# Mutating a minibinder against a predicted transcriptional regulator from Chryseobacterium

A surface rich in charged and polar side chains poses a chemical problem: these groups are already well solvated, and a binder must repay the water it displaces with hydrogen bonds, salt bridges and a close fit. Here an 81-residue minibinder faces such a surface on a predicted transcriptional regulator from Chryseobacterium, whose sequence below may represent a single domain. All structures and binding effects come from computation rather than measurement.

Target sequence: MLYLGMKFRIKAVAAKKGMTLEELCQKMDMTYPNYNKQMKGNPKVGLIQKIADALDCSVIELIEPEQGFTHLYDTDNQYHGVGLKPNNTK

Starting binder: SREERVEAAARIVERLGRGDYDEEIGENQGEDLMEVLRDDPEAQRSVIAELRRLAERDPAKRPVYEAAIRRLEELIAEAAQ

The starting binder cannot be placed reliably on the target. Each candidate adds one mutation to the best design so far and is compared with that design.

## 1. N28I

Introduced into this binder, N28I is a predicted setback for binding. It replaces a hydrogen-bonding amide in the binder's second helix with a branched hydrocarbon. Neither version docks convincingly, so no contact can explain the decline.

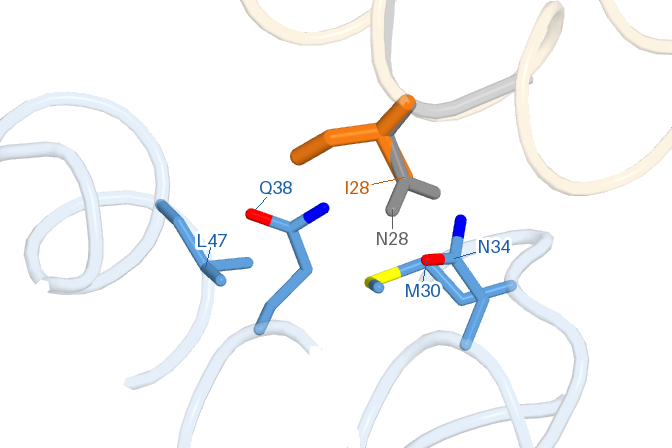
N28I near target M30, N34, Q38 and L47, with the old binder overlaid on the new pose, the old side chain in gray, the new in orange and target residues in blue. Throughout, dashed lines are the polar contacts of just the one model drawn; the discussion ignores those that don't recur across predictions.

## 2. D32W

Relative to the best design so far, D32W is expected to give a poorer binder. A small carboxylate in the second helix becomes a bulky indole. The added nonpolar surface yields no dependable pose, and the cause of the loss is unresolved.

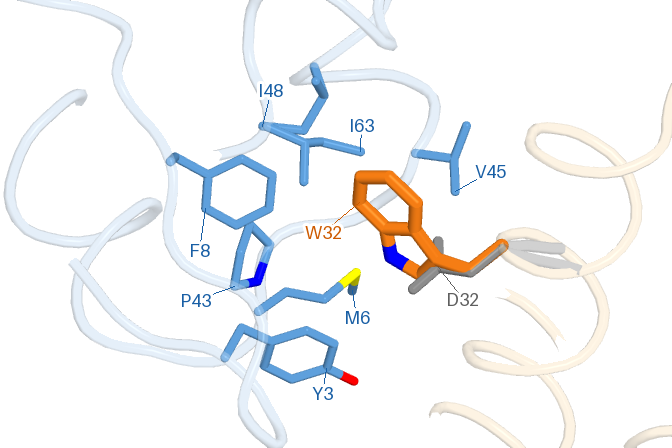
D32W near target Y3, M6, F8, P43, V45, I48 and I63, with the old binder overlaid on the new pose.

## 3. D22T

D22T is predicted to be detrimental to binding. It removes a negative charge from the loop between the binder's first two helices. Placement is uncertain before and after, leaving no contacts to interpret.

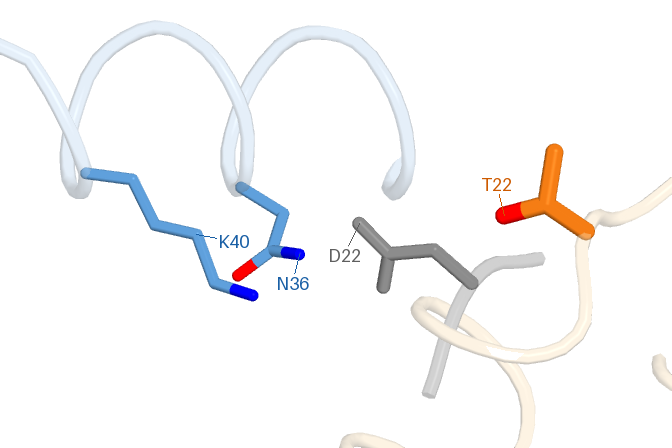
D22T with target N36 and K40.

## 4. I25V

In the I25V variant, modelled recognition of the target is poorer. Valine keeps the branching of this second-helix residue but is one carbon shorter. Without a trustworthy pose, the effect cannot be traced to the interface.

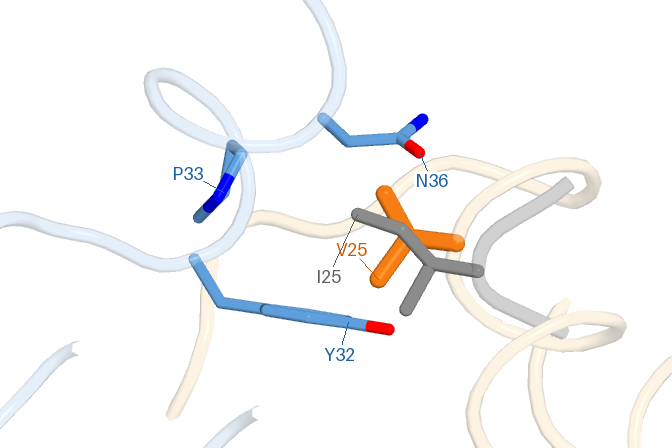
I25V with target Y32, P33 and N36.

## 5. E24I

Introducing E24I sets predicted binding back. An acidic side chain in the second helix becomes hydrophobic and can no longer form salt bridges, but the complex is too poorly defined to show whether that matters.

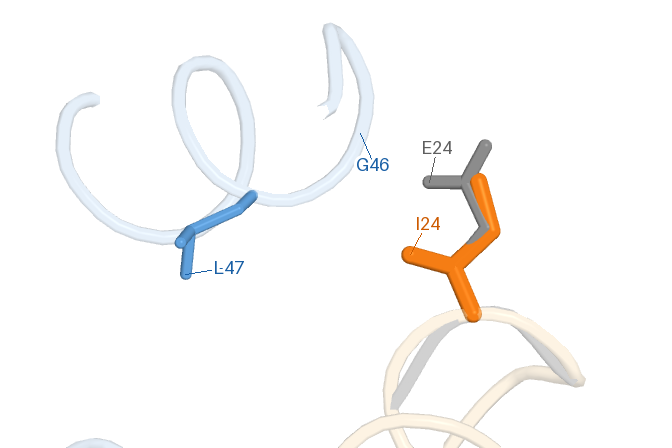
E24I near target G46 and L47, with the old binder overlaid on the new pose.

## 6. R15L

R15L makes the design a poorer binder in the prediction. Leucine removes a positive charge from the first helix while keeping considerable bulk. The binder still has no settled position from which to infer a reason.

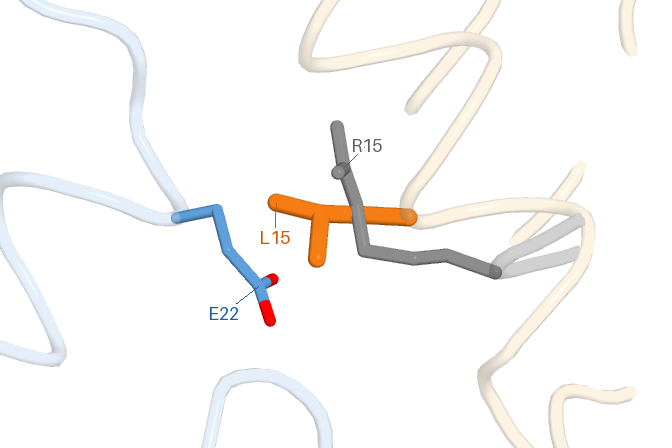
R15L with target E22.

## 7. Q29K

Compared with the best design so far, Q29K is computed to be detrimental to binding. A neutral amide in the second helix becomes a cationic amine, and the pose remains too uncertain to say why.

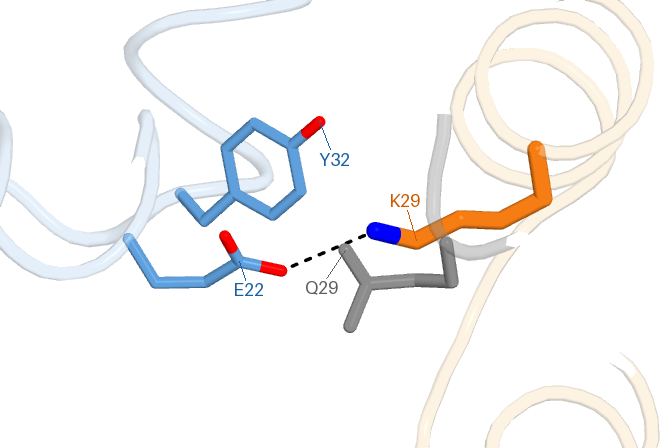
Q29K with target E22 and Y32.

## 8. V36Q

In the V36Q variant, predicted recognition of the target is better, and a credible pose emerges. Binder Q36, in the second helix, rests against target A15 and hydrogen-bonds to the backbone of target M19, in a loop. Valine's side chain cannot form such a bond, so glutamine's reach and amide plausibly help fix the binder in place. V36Q is carried forward.

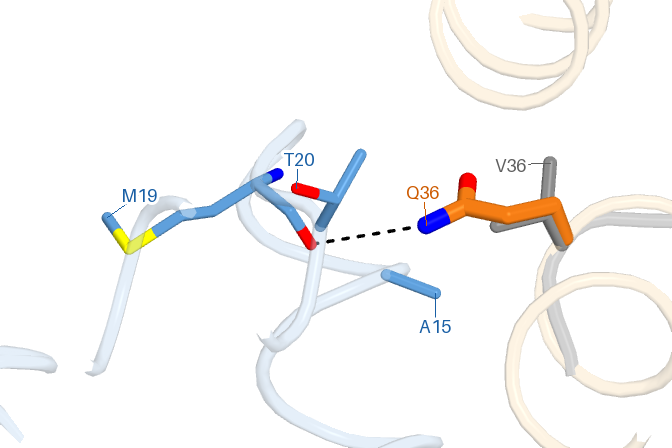
V36Q with target A15, M19 and T20, the old binder overlaid on the new pose.

## 9. I25V

Introduced into the V36Q binder, I25V is a setback for computed binding. Binder I25 lies against target Y32 and N36, whereas with valine the pose becomes unreliable again. Isoleucine's extra carbon probably supplies packing that this arrangement needs.

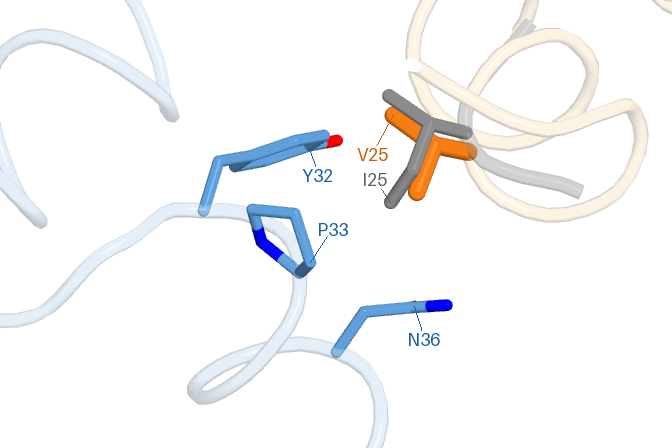
I25V in the V36Q background, with target Y32, P33 and N36.

## 10. R11W

Relative to the best design so far, R11W gives a far poorer predicted binder. Binder R11, in the first helix, forms a salt bridge with target E23. Tryptophan cannot pair with that charge, and the variant has no well-defined placement. The lost charge, the rigid ring or both could be responsible.

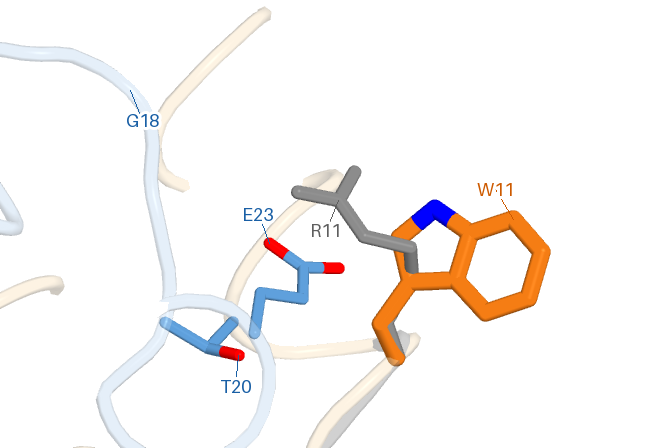
R11W with target G18, T20 and E23, the variant overlaid on the earlier design's pose.

## 11. R15S

R15S is predicted to be strongly beneficial for binding. Binder R15 leans on target E22 and forms a salt bridge with it, while serine offers a short hydrogen bond to the same residue. Binder R18 now takes up a salt bridge with target E22, and binder Y21 settles against target Y32 and P33.

The small side chain appears to make room for a better fit while a neighboring arginine satisfies the charge. Giving up a salt bridge can therefore accompany a better interface overall. R15S is carried forward with V36Q.

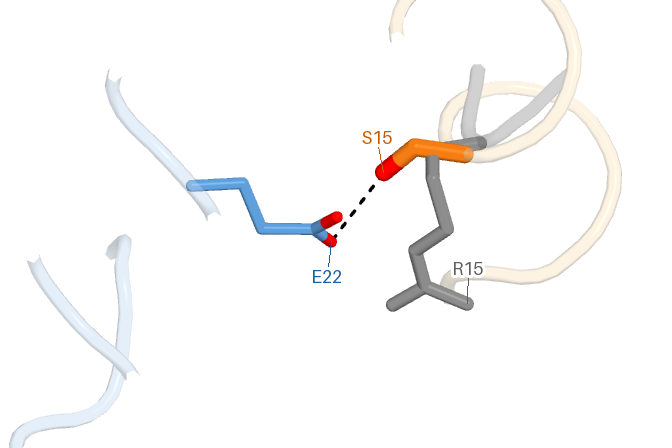
R15S with target E22.

## 12. I25V

With I25V added to R15S/V36Q, modelled recognition is poorer. Binder I25 spans target Y32, P33 and N36, but valine reaches only Y32 and P33. Binder N28 trades its hydrogen bond to target N36 for nonpolar contact there and a backbone hydrogen bond to target Y32, and binder Q29 gains a hydrogen bond to target E22.

These additions apparently do not offset the shorter reach, the lost salt bridge from binder R18 to target E22, and the lost packing of binder E24 on target K40.

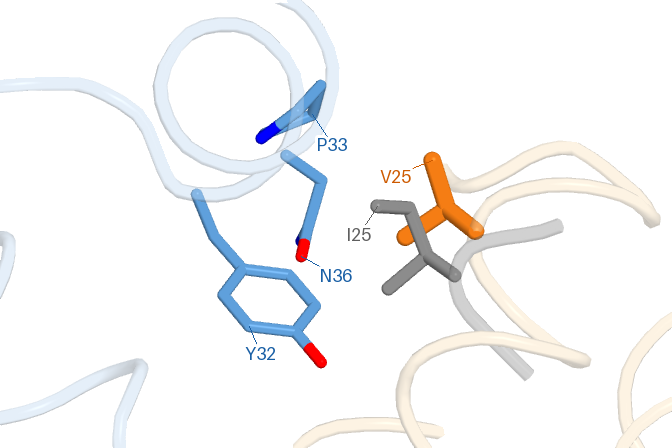
I25V in the R15S/V36Q background, with target Y32, P33 and N36.

## 13. I12T

Introduced into this binder, I12T is predicted to be a neutral change. Binder I12, in the first helix, sits against target T20, which threonine only grazes. Binder A8 gains contact with target G18, and target K11 gains a salt bridge from binder D32 and a hydrogen bond to the backbone of binder N28. Hydrogen bonds from binder Q29 to target Y32 and from binder D32 to the target L21 backbone disappear. Gains and losses seem to balance, and I12 is retained.

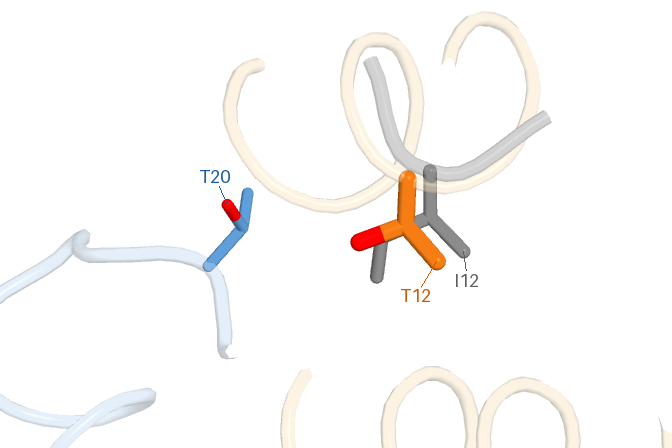
I12T with target T20.

## 14. D32M

Against the best design so far, D32M is expected to give a poorer binder. Binder D32 touches target L21 and hydrogen-bonds to its backbone. Methionine contacts target L21 and K11 but loses the hydrogen bond. Binder N28 shifts its packing from target Y32 to K11, and binder R5 leaves target A15. As tryptophan also fares worse here, the position seems to suit a compact polar group better than a larger hydrophobic one.

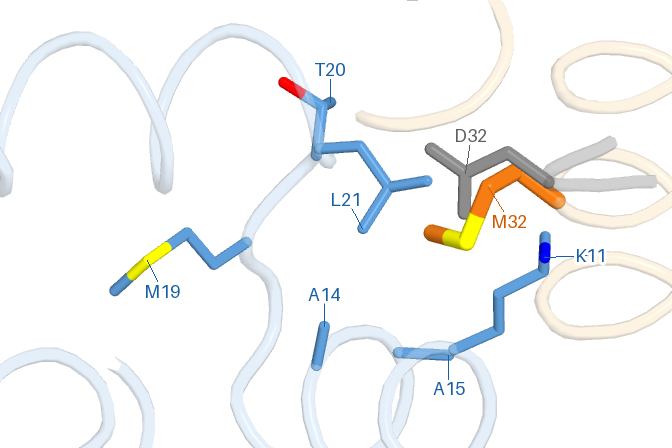
D32M with target K11, A14, A15, M19, T20 and L21.

## 15. R5K

R5K is likely neutral for predicted binding. Binder R5, early in the first helix, rests on target A15, and lysine keeps the charge while scarcely reaching that residue. The contact seems to contribute little, and the mutation is not kept.

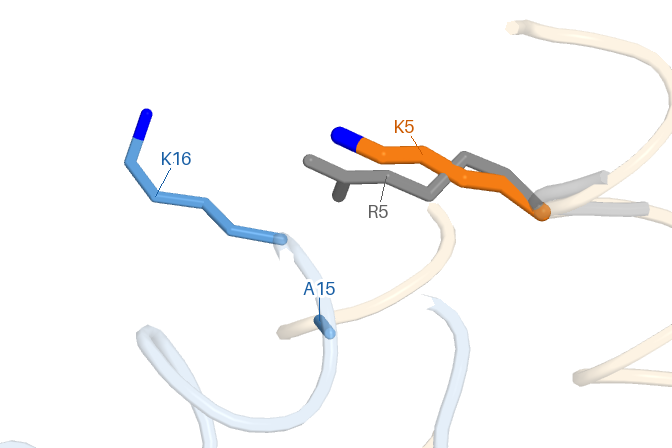
R5K with target A15 and K16.

## 16. R5N

In the R5N variant, computed recognition is essentially intact. Asparagine replaces the packing on target A15 with a hydrogen bond to its backbone. Binder Y21 gains contact with target E22, while binder D32 loses its packing on target L21. Position 5 apparently needs neither length nor positive charge, although R5 stays.

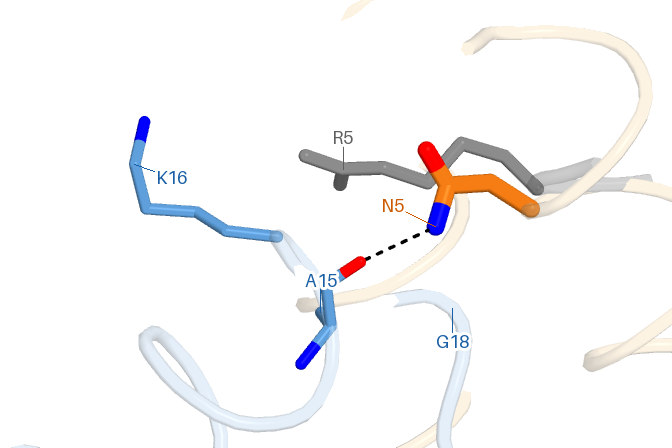
R5N with target A15, K16 and G18.

## 17. I25T

Introducing I25T is a predicted setback for binding. Of isoleucine's partners, target Y32, P33 and N36, threonine keeps only Y32. Binder N28 rearranges as it does with valine, and the R18 salt bridge to target E22 and the E24 packing on target K40 are again lost, although binder R11 gains packing on target E23. That both shorter residues disturb the same contacts suggests that isoleucine's size helps position the binder.

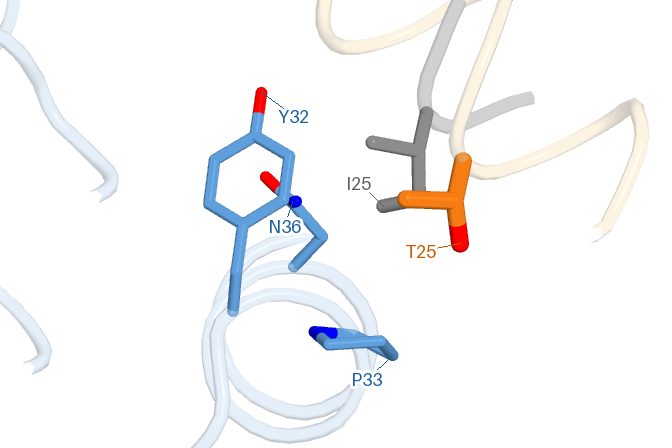
I25T with target Y32, P33 and N36.

## 18. S15E

Relative to the best design so far, S15E makes a far poorer binder in the model. The hydrogen bond from binder S15 to target E22 gives way to a complex with no dependable pose. Glutamate would bring both bulk and negative charge beside that target carboxylate, so crowding and repulsion are both plausible causes.

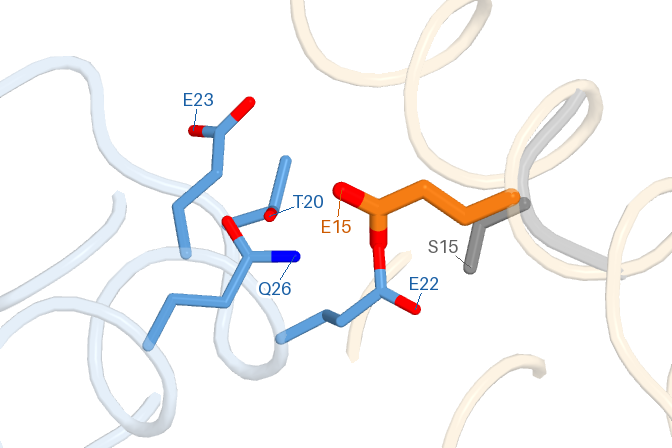
S15E with target T20, E22, E23 and Q26, the variant overlaid on the earlier design's pose.

## 19. S15K

S15K is predicted to be strongly detrimental to binding. Lysine lies against target E22 without keeping serine's hydrogen bond. Binder R18 loses its salt bridge to target E22, and binder Y21 loses contact with target Y32 and P33, undoing the gains seen with R15S. Since arginine, lysine and glutamate all trail serine, and leucine does not help the starting binder, size probably matters more here than charge.

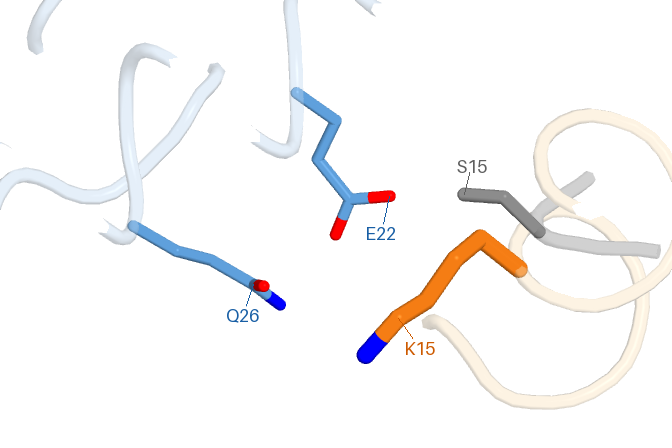
S15K with target E22 and Q26.

## The resulting design

The best design overall is R15S/V36Q. It is predicted to bind far better than the starting binder, with a confidently modelled interface.

Final binder: SREERVEAAARIVESLGRGDYDEEIGENQGEDLMEQLRDDPEAQRSVIAELRRLAERDPAKRPVYEAAIRRLEELIAEAAQ

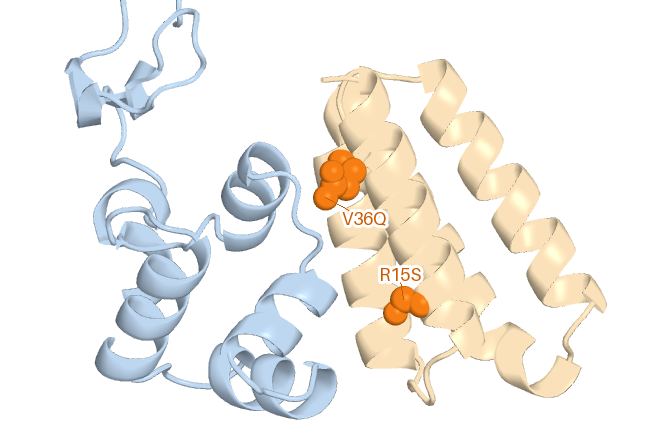
The whole final complex, with the target in pale blue, the binder in pale orange and the side chains that differ from the start as orange spheres.

## What the target wants from a binder

Near target E22 and E23, the predictions favor a small hydrogen-bonding residue at binder position 15, flanked by arginines: R11 pairs with target E23 and R18 with target E22. At target Y32, P33 and N36, they favor the full length of isoleucine at binder position 25, with binder Y21 also covering the target's tyrosine and proline. At the exposed backbone of target M19 and L21, they favor polar partners, namely binder Q36 and D32.

Around these positions, binder N28 and Q29 hydrogen-bond to target N36 and Y32, respectively, and binder E24 and E31 form salt bridges with target K40 and K11. Replacements at 24, 28 and 29 lower predicted binding, though only the poorly placed starting binder was used to test them, and position 31 is untested. Binder positions 5 and 12 tolerate the polar replacements tried.

The predictions argue against long side chains of either charge at binder position 15, shorter ones at 25, tryptophan at 11 and large hydrophobic residues at 32. Overall they favor a close fit that leaves the target's charges and backbone groups with polar partners.